Student: How can a nanobody grip a site that mixes oily valines, leucines and methionines with charged side chains that prefer water? The target is a bacterial cyclase/dehydrase.

Target sequence: MPGATRTIVINAPIEKVFDVITQYERYPEFLPEVKEIRTANRKGDTVDVHYKVDVMKTVRYSIRVVEERPRRMAWTFIEGEVMKDNKGSWLLEAEGEGKTRATYNVEMALGLLVPKAVVNALVDTSLPKMLDAFKKRAEAP

Starting nanobody: QLQLVESGGGLVQAGGSMRLSCAASRNVGRFLIGWHRQAPGKQRELVAKILDDDTGYADSVKGRFTISRDNTKNTVYLQMNSLKVEDTAVYYCAAARWPVLAVYWGQGTQVTVSS

Here is the predicted structure of the unmutated complex.
């Protein structure tokens, strides 16, 4: 299953970074591809997250999230259009005063084959931009 | 629905230059745009990519090919200089966007480099 792992350093305390990562319904405020997020079925540390993403047409998918505040958020796939599987995690480690080392991992399976070259190109370009958006959001006052 | 149409291909002598165009049916400003090529009997390969102002190239074309974008015309260009016979291929443009890995392809344009 195609996937990527990346680590970045965010100049914000781990609790603030975790808040940004878990405020799912605010993702449209800083992730241009995300049109809408709705959460449902919260049971303690588990919540279902329903995405609408806008890539020429609206594509919907849903993930089940397990939150292990403040160090880990992980998800597995519930259902989606086009997509056959989507799983991954954020792992956060405090790194000195006011800094967080954040490791993002994602694995996806699509209904259509996506050429490896396109996946690699997206991993090299679009994924870092998405991670930078999270970093900027967490570092904002 | 996004449609991509390539143009500018044709026959060129080795050492020559050619510019390909990829016209998009709507704004693709947030898409990763790539030029891919497929020579006879070979797998399709990415040769150049652009997202915003960030560009990247395959080692085989670095220094010879330049990708650029004109968002006012919804068009991405591939300037190919110092062409070699091994550059002979059908060239396709593609548009893709994270996190949904849908890929939109053009129909392709033939580039033939003669010795």
């Amino acid at each position: 299953m195609p996937g990527a792992t990346r680590t970045i350093v965010i100049n914000a305390p781990i609790e603030k970074v975790f808040d940004v990562i878990t405020q799912y319904e605010r993702y449209p405020e800083f992730l241009p591809e995300v049109k809408e997020i709705r959460t449902a079925n919260r049971k303690g540390d588990t919540v279902d997250v329903h995405y609408k993403v806008d890539v020429m047409k609206t594509v919907r998918y849903s993930i089940r999230v397990v939150e292990e505040r403040p160090r880990r958020m992980a998800w597995t796939f519930i259902e989606g259009e086009v997509m056959k599987d989507n799983k991954g995690s954020w792992l956060l480690e405090a790194e000195g005063e006011g800094k967080t080392r954040a490791t993002y991992n994602v694995e996806m399976a699509l209904g259509l084959l996506v050429p490896k070259a396109v996946v690699n190109a997206l991993v090299d370009t679009s994924l870092p931009k998405m991670l930078d958006a999270f970093k900027k959001r967490a570092e904002a006052p | 629905q996004l449609q991509l149409v390539e143009s500018g291909g044709g026959l060129v002598q080795a050492g020559g230059s050619m510019r390909l165009s990829c016209a998009a049916s709507r704004n693709v400003g947030r898409f990763l745009i790539g030029w891919h090529r497929q020579a006879p009997g070979k797998q399709r390969e990415l040769v150049a990519k652009i997202l915003d102002d960030d560009t990247g190239y395959a080692d085989s074309v670095k220094g010879r090919f330049t990708i650029s974008r004109d968002n006012t015309k919804n068009t991405v260009y591939l300037q190919m200089n110092s062409l070699k016979v091994e550059d002979t291929a059908v060239y396709y443009c593609a548009a893709a966007r994270w996190p949904v890995l849908a890929v939109y392809w053009g129909q392709g344009t033939q580039v033939t480099v003669s010795s």

Tutor: Every structure and outcome here is computed, not measured. Numbering runs sequentially along each chain, and substitutions are always in the binder.

Student: Arg30 in CDR1 grazes target Pro32, while Leu32 rests on target Ala121, Leu122 and Thr125. Could Arg30 to Val with Leu32 to Trp boost binding?

Tutor: No, predicted binding falls sharply, with no reliable pose. Tryptophan may be too bulky against that helix, though either substitution could be responsible.

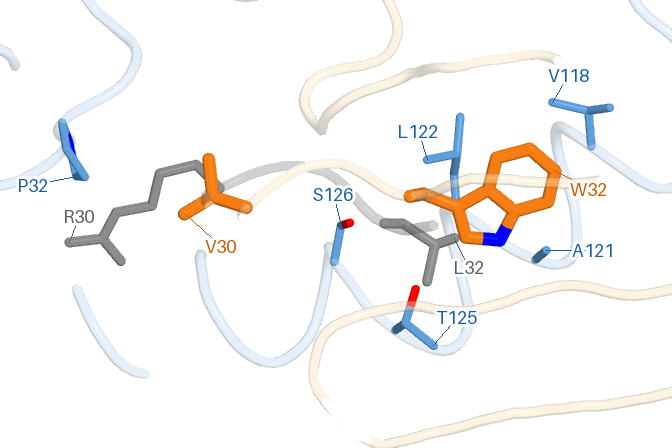
Leu32 to Trp and Arg30 to Val near target Pro32 and Leu122, with old side chains gray, new ones orange and target residues blue. Throughout, dashed lines are the polar contacts of just the one model drawn; the text counts only contacts that most of the models share.

Student: In CDR3, Arg97 forms a salt bridge with target Glu33, and Trp98 touches target Val106, Ser126 and Leu127. Is binding tighter or looser with Arg97 to Ser and Trp98 to Arg?

Tutor: Much looser, by prediction, and the placement is uncertain. Arginine probably suits tryptophan's largely nonpolar surroundings poorly.

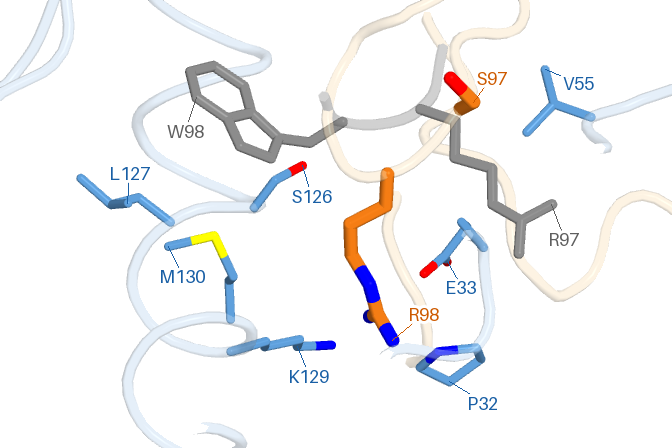
Trp98 to Arg and Arg97 to Ser near target Glu33 and Leu127.

Student: Arg26 touches target Met56. Tag Arg26 to Phe with Trp98 to Lys: better, worse or tie?

Tutor: Far worse in predicted binding, without a dependable pose. Again, trading the aromatic ring for a charge may be costly.

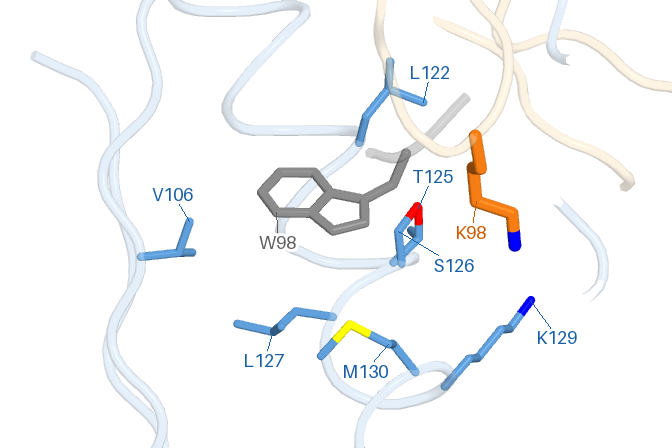
Trp98 to Lys near target Val106 and Leu127.

Student: Leu101 brushes target Leu110. Does Trp98 to His with Leu101 to Lys hold the target more firmly?

Tutor: No, much less firmly in the model, and no clear complex emerges. All three Trp98 replacements fare badly, suggesting its large ring matters, although none comes alone.

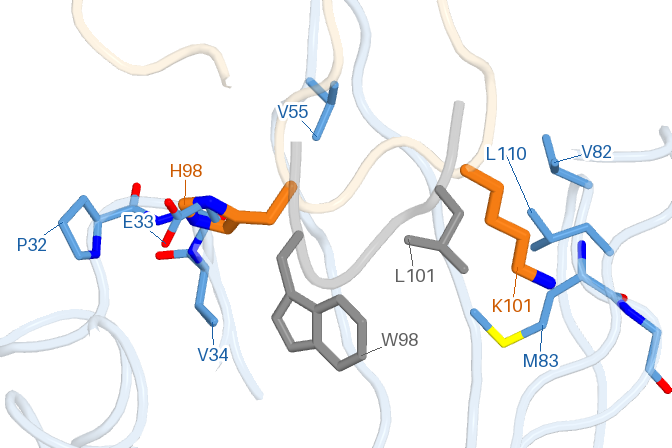
Trp98 to His and Leu101 to Lys, overlaid on the earlier design's pose, near target Val34 and Leu110.

Student: Phe31 contacts target Met56, and Pro99 skims target Glu33, Val53, Tyr61 and Met108. Is Phe31 to Tyr with Pro99 to Ser a gain, a loss or neutral?

Tutor: A large predicted loss, with no trustworthy pose. The added hydroxyls might be costly to bury.

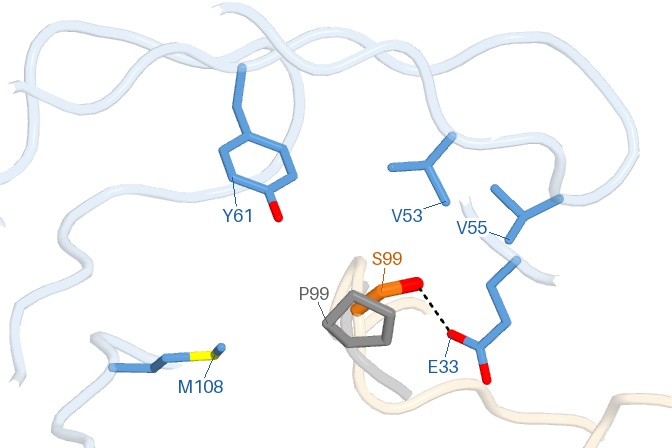
Pro99 to Ser near target Val53 and Tyr61.

Student: Asp52 pairs with target Lys129, and Ala96 meets target Leu122. Does binding go up, down or stay flat with Asp52 to Ser and Ala96 to Arg?

Tutor: Far down, as computed, leaving the pose unresolved. Serine cannot keep the salt bridge, and arginine may crowd the helix.

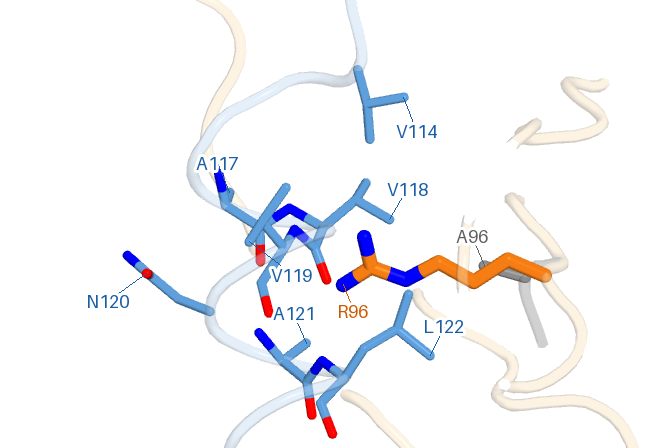
Ala96 to Arg, overlaid on the earlier design's pose, near target Val118 and Leu122.

Student: Binder Asp54 also pairs with target Lys129. Could Asp54 to Gly help, together with Arg26 to Tyr beside target Met56?

Tutor: No, expected binding drops steeply. Losing the charge pair may contribute, but there is no credible pose to check.

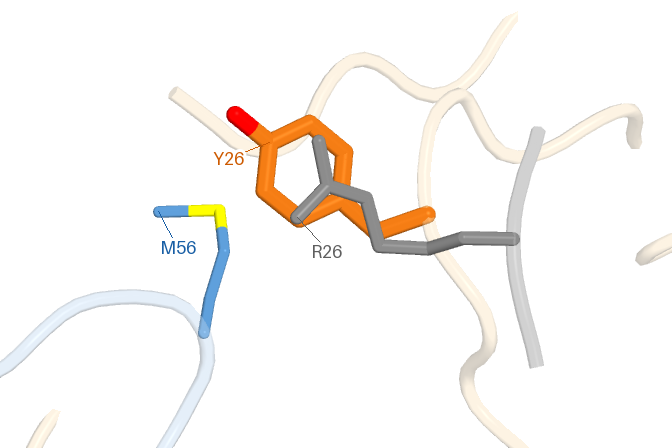
Arg26 to Tyr near target Met56.

Student: Besides its salt bridge, Arg97 contacts target Val55 and the backbone of target Asp54, while Pro99 makes only glancing contacts. Tighter or looser with Arg97 to Thr and Pro99 to Leu?

Tutor: Tighter, by prediction, so this becomes the current lead. Thr97 keeps target Val55, Leu99 settles against target Val53, and Trp98 reaches target Val123. Salt bridges to target Glu33 and Asp124 disappear, while Arg30 gains one with target Asp54. Better nonpolar packing may explain the pair's advantage.

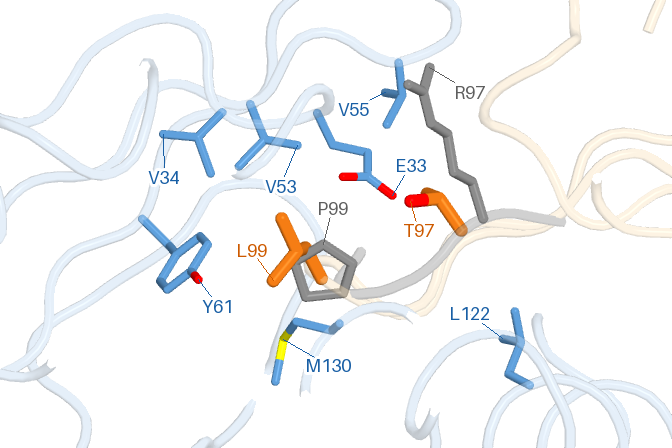
Pro99 to Leu and Arg97 to Thr near target Val53 and Val55.

Student: Phe31 now lies against target Val55 and Met56, and Ala102 has no steady partner. Better, worse or tie for Phe31 to Leu with Ala102 to Leu?

Tutor: Better in predicted binding, and both join the current lead. Leu31 keeps both contacts, Leu102 reaches target Met56 and Lys57, and Thr97 adds target Met56. Covering that loop plausibly outweighs losing Arg30's new salt bridge, though neither substitution earns sole credit.

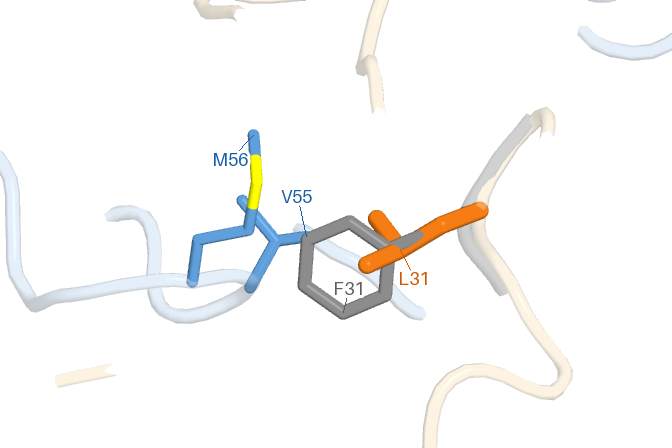
Phe31 to Leu near target Val55 and Met56.

Student: Thr97 now hydrogen-bonds to target Glu33, and Val100 nestles among target Val53, Val59, Tyr61 and Met83. Is the hold firmer with Thr97 to Ile and Val100 to Lys?

Tutor: No, the modelled hold is much weaker. Ile97 touches target Glu33 without that bond. Lys100 bonds to the backbone of target Lys57 but leaves Tyr61 and Met83, probably a poor trade in this oily patch.

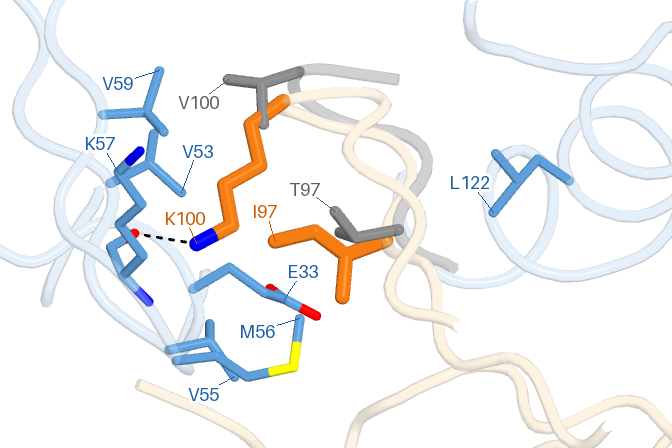
Val100 to Lys and Thr97 to Ile near target Glu33, Lys57 and Val59.

Student: Leu51 in CDR2 rests on target Thr125, Ser126 and Lys129. Gain, loss or neutral for Leu51 to Arg with Thr97 to Tyr?

Tutor: A large predicted loss, despite a hydrogen bond from Arg51 to target Ser126. Tyr97 lacks threonine's bond to target Glu33 and its Met56 contact, so a small polar residue may fit better.

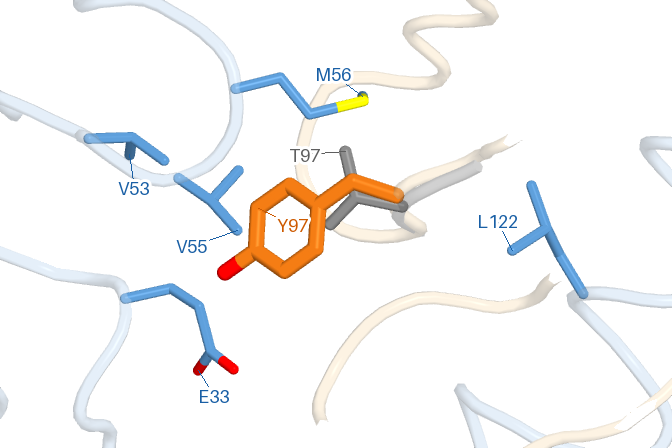
Thr97 to Tyr near target Glu33 and Val55.

Student: Lys49 touches target Thr125, and Ala96 still meets target Leu122. Up, down or flat with Lys49 to Ile and Ala96 to Val?

Tutor: Predicted binding goes far down, with no settled pose. Both side chains now branch near the backbone, which may fit poorly against the helix.

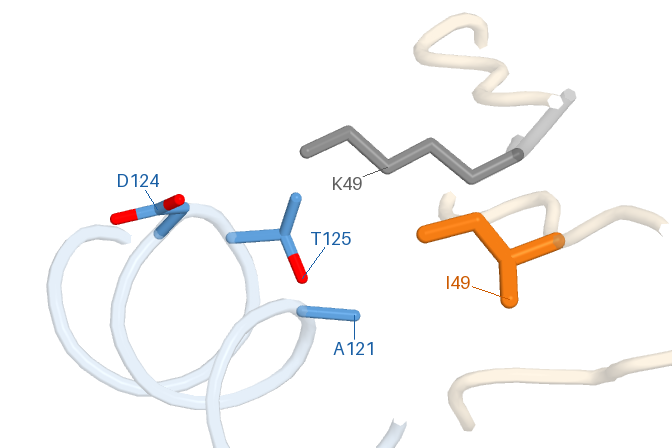
Lys49 to Ile near target Asp124 and Thr125.

Student: Arg30 touches target Pro32 near the like-charged Lys35, while Leu101 contacts target Pro2, Met108 and Leu110. Could Arg30 to Thr with Leu101 to Asp strengthen binding?

Tutor: No, it is expected to weaken greatly. Thr30 touches target Pro32 and Glu33, but Asp101 retains only target Leu110. Burying a carboxylate there probably costs more than easing the repulsion saves.

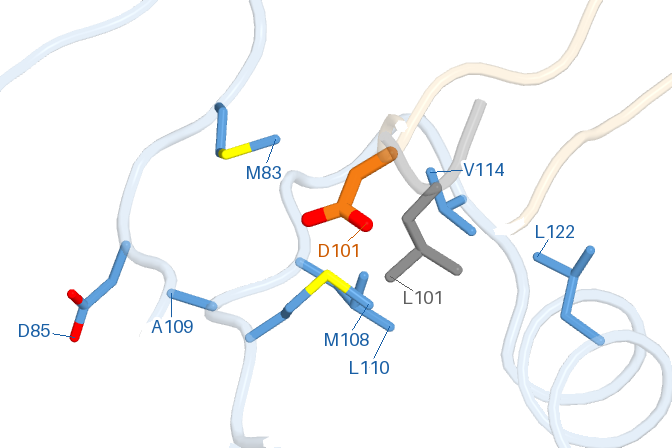
Leu101 to Asp near target Met108 and Leu110.

Student: Ala95 scarcely reaches target Met56, and Leu99 presses on target Val53. Tighter or looser with Ala95 to Leu and Leu99 to Val?

Tutor: Much looser, as modelled. Leu95 only grazes target Val55, and Val99 touches target Val53 and Glu33. Leu31 loses target Val55 and Met56, suggesting that neighboring packing is disturbed.

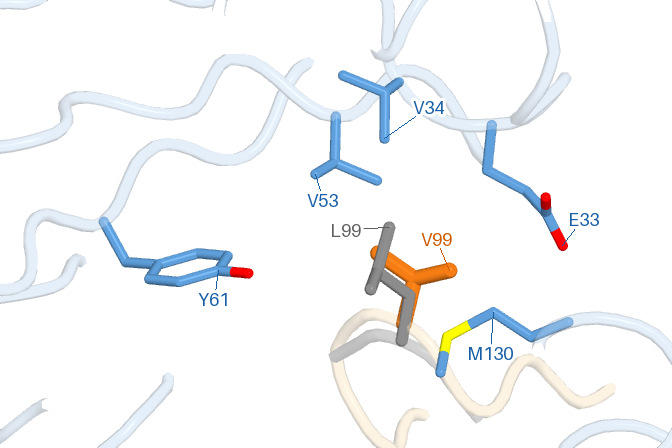
Leu99 to Val near target Glu33 and Val53.

Student: Tyr104 leans on target Met56. Is the round with Leu99 to Asp and Tyr104 to His better, worse or a tie?

Tutor: Worse, by prediction. Asp99 loses target Val53 and sits by target Glu33, where like charges probably repel. His104 hardly reaches target Met56.

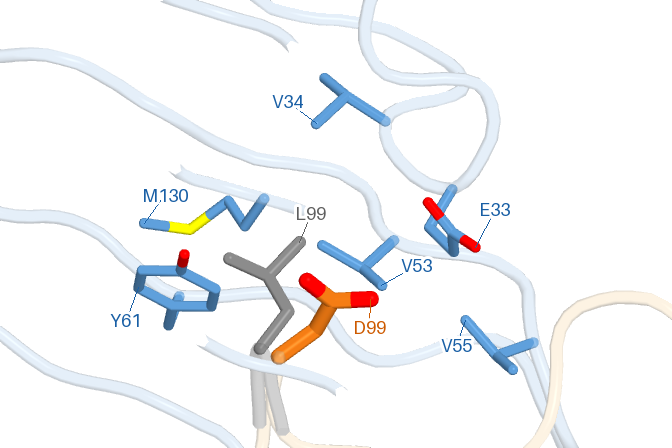
Leu99 to Asp near target Glu33 and Val53.

Student: Val100 occupies its oily patch, and Val103 touches target Val114 and Val118. Does Val100 to Arg with Val103 to Leu bind more firmly?

Tutor: No, far less firmly in the prediction, with no convincing pose. As with lysine, a long, charged side chain at position 100 is a plausible cause.

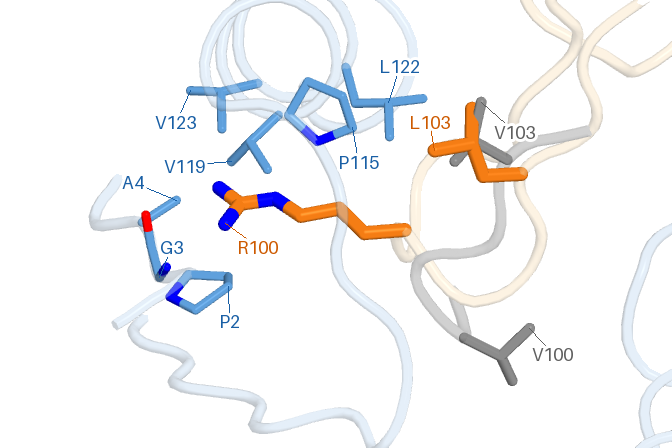
Val100 to Arg and Val103 to Leu, overlaid on the earlier design's pose, near target Pro2, Pro115 and Leu122.

Student: Arg26 now pairs with target Asp54, and Leu101 keeps its nonpolar partners. Gain, loss or neutral for Arg26 to Val with Leu101 to Ile?

Tutor: About neutral in predicted binding, so the current lead stays. Val26 has no steady contact, while Ile101 touches target Met108, Leu110 and Val114. The salt bridge seems dispensable here, and isoleucine preserves the oily contact.

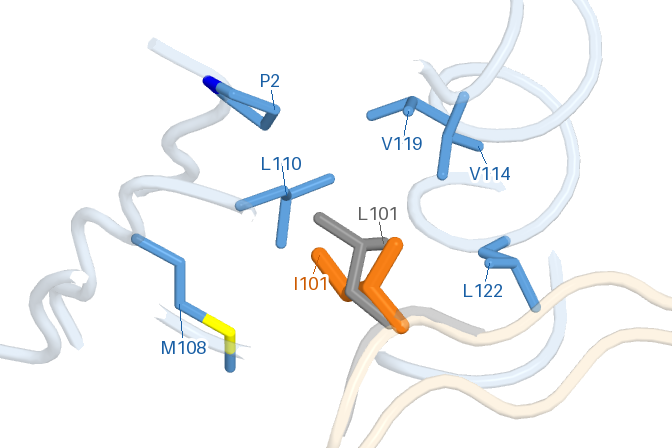
Leu101 to Ile near target Met108, Leu110 and Val114.

Student: Which design is best overall?

Tutor: The one carrying Phe31 to Leu, Arg97 to Thr, Pro99 to Leu and Ala102 to Leu. Its predicted binding is far better than the start's, with a confidently modelled interface.

Final sequence: QLQLVESGGGLVQAGGSMRLSCAASRNVGRLLIGWHRQAPGKQRELVAKILDDDTGYADSVKGRFTISRDNTKNTVYLQMNSLKVEDTAVYYCAAATWLVLLVYWGQGTQVTVSS

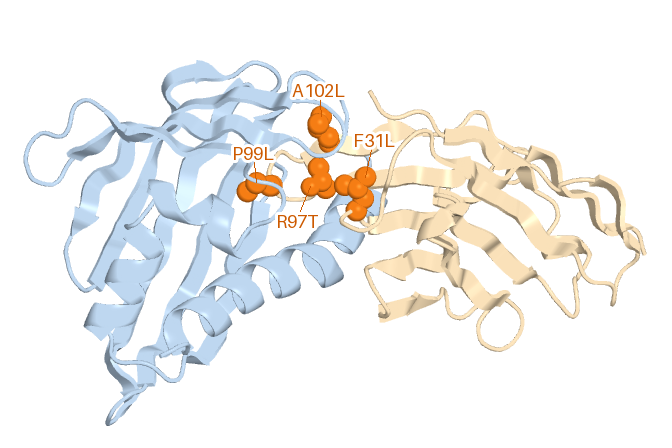
The final complex, with the target pale blue, the binder pale orange and substituted side chains as orange spheres.

Student: What does this target want from a binder?

Tutor: The predictions favor a hydrophobic CDR3: Trp98 against target Val106 and Leu127, Leu99 and Val100 around target Val53, and leucine or isoleucine at 101 beside target Met108. Leu31, Leu102 and Tyr104 surround target Met56, while small, polar Thr97 bonds to target Glu33. Along the target helix, they favor keeping nonpolar Leu32 and Leu51, small Ala96, Lys49, and Asp52 paired with target Lys129. They disfavor charges at binder positions 98 to 101 and extra bulk at 32, 95 or 96. Since every round pairs two substitutions, these individual preferences remain inferences.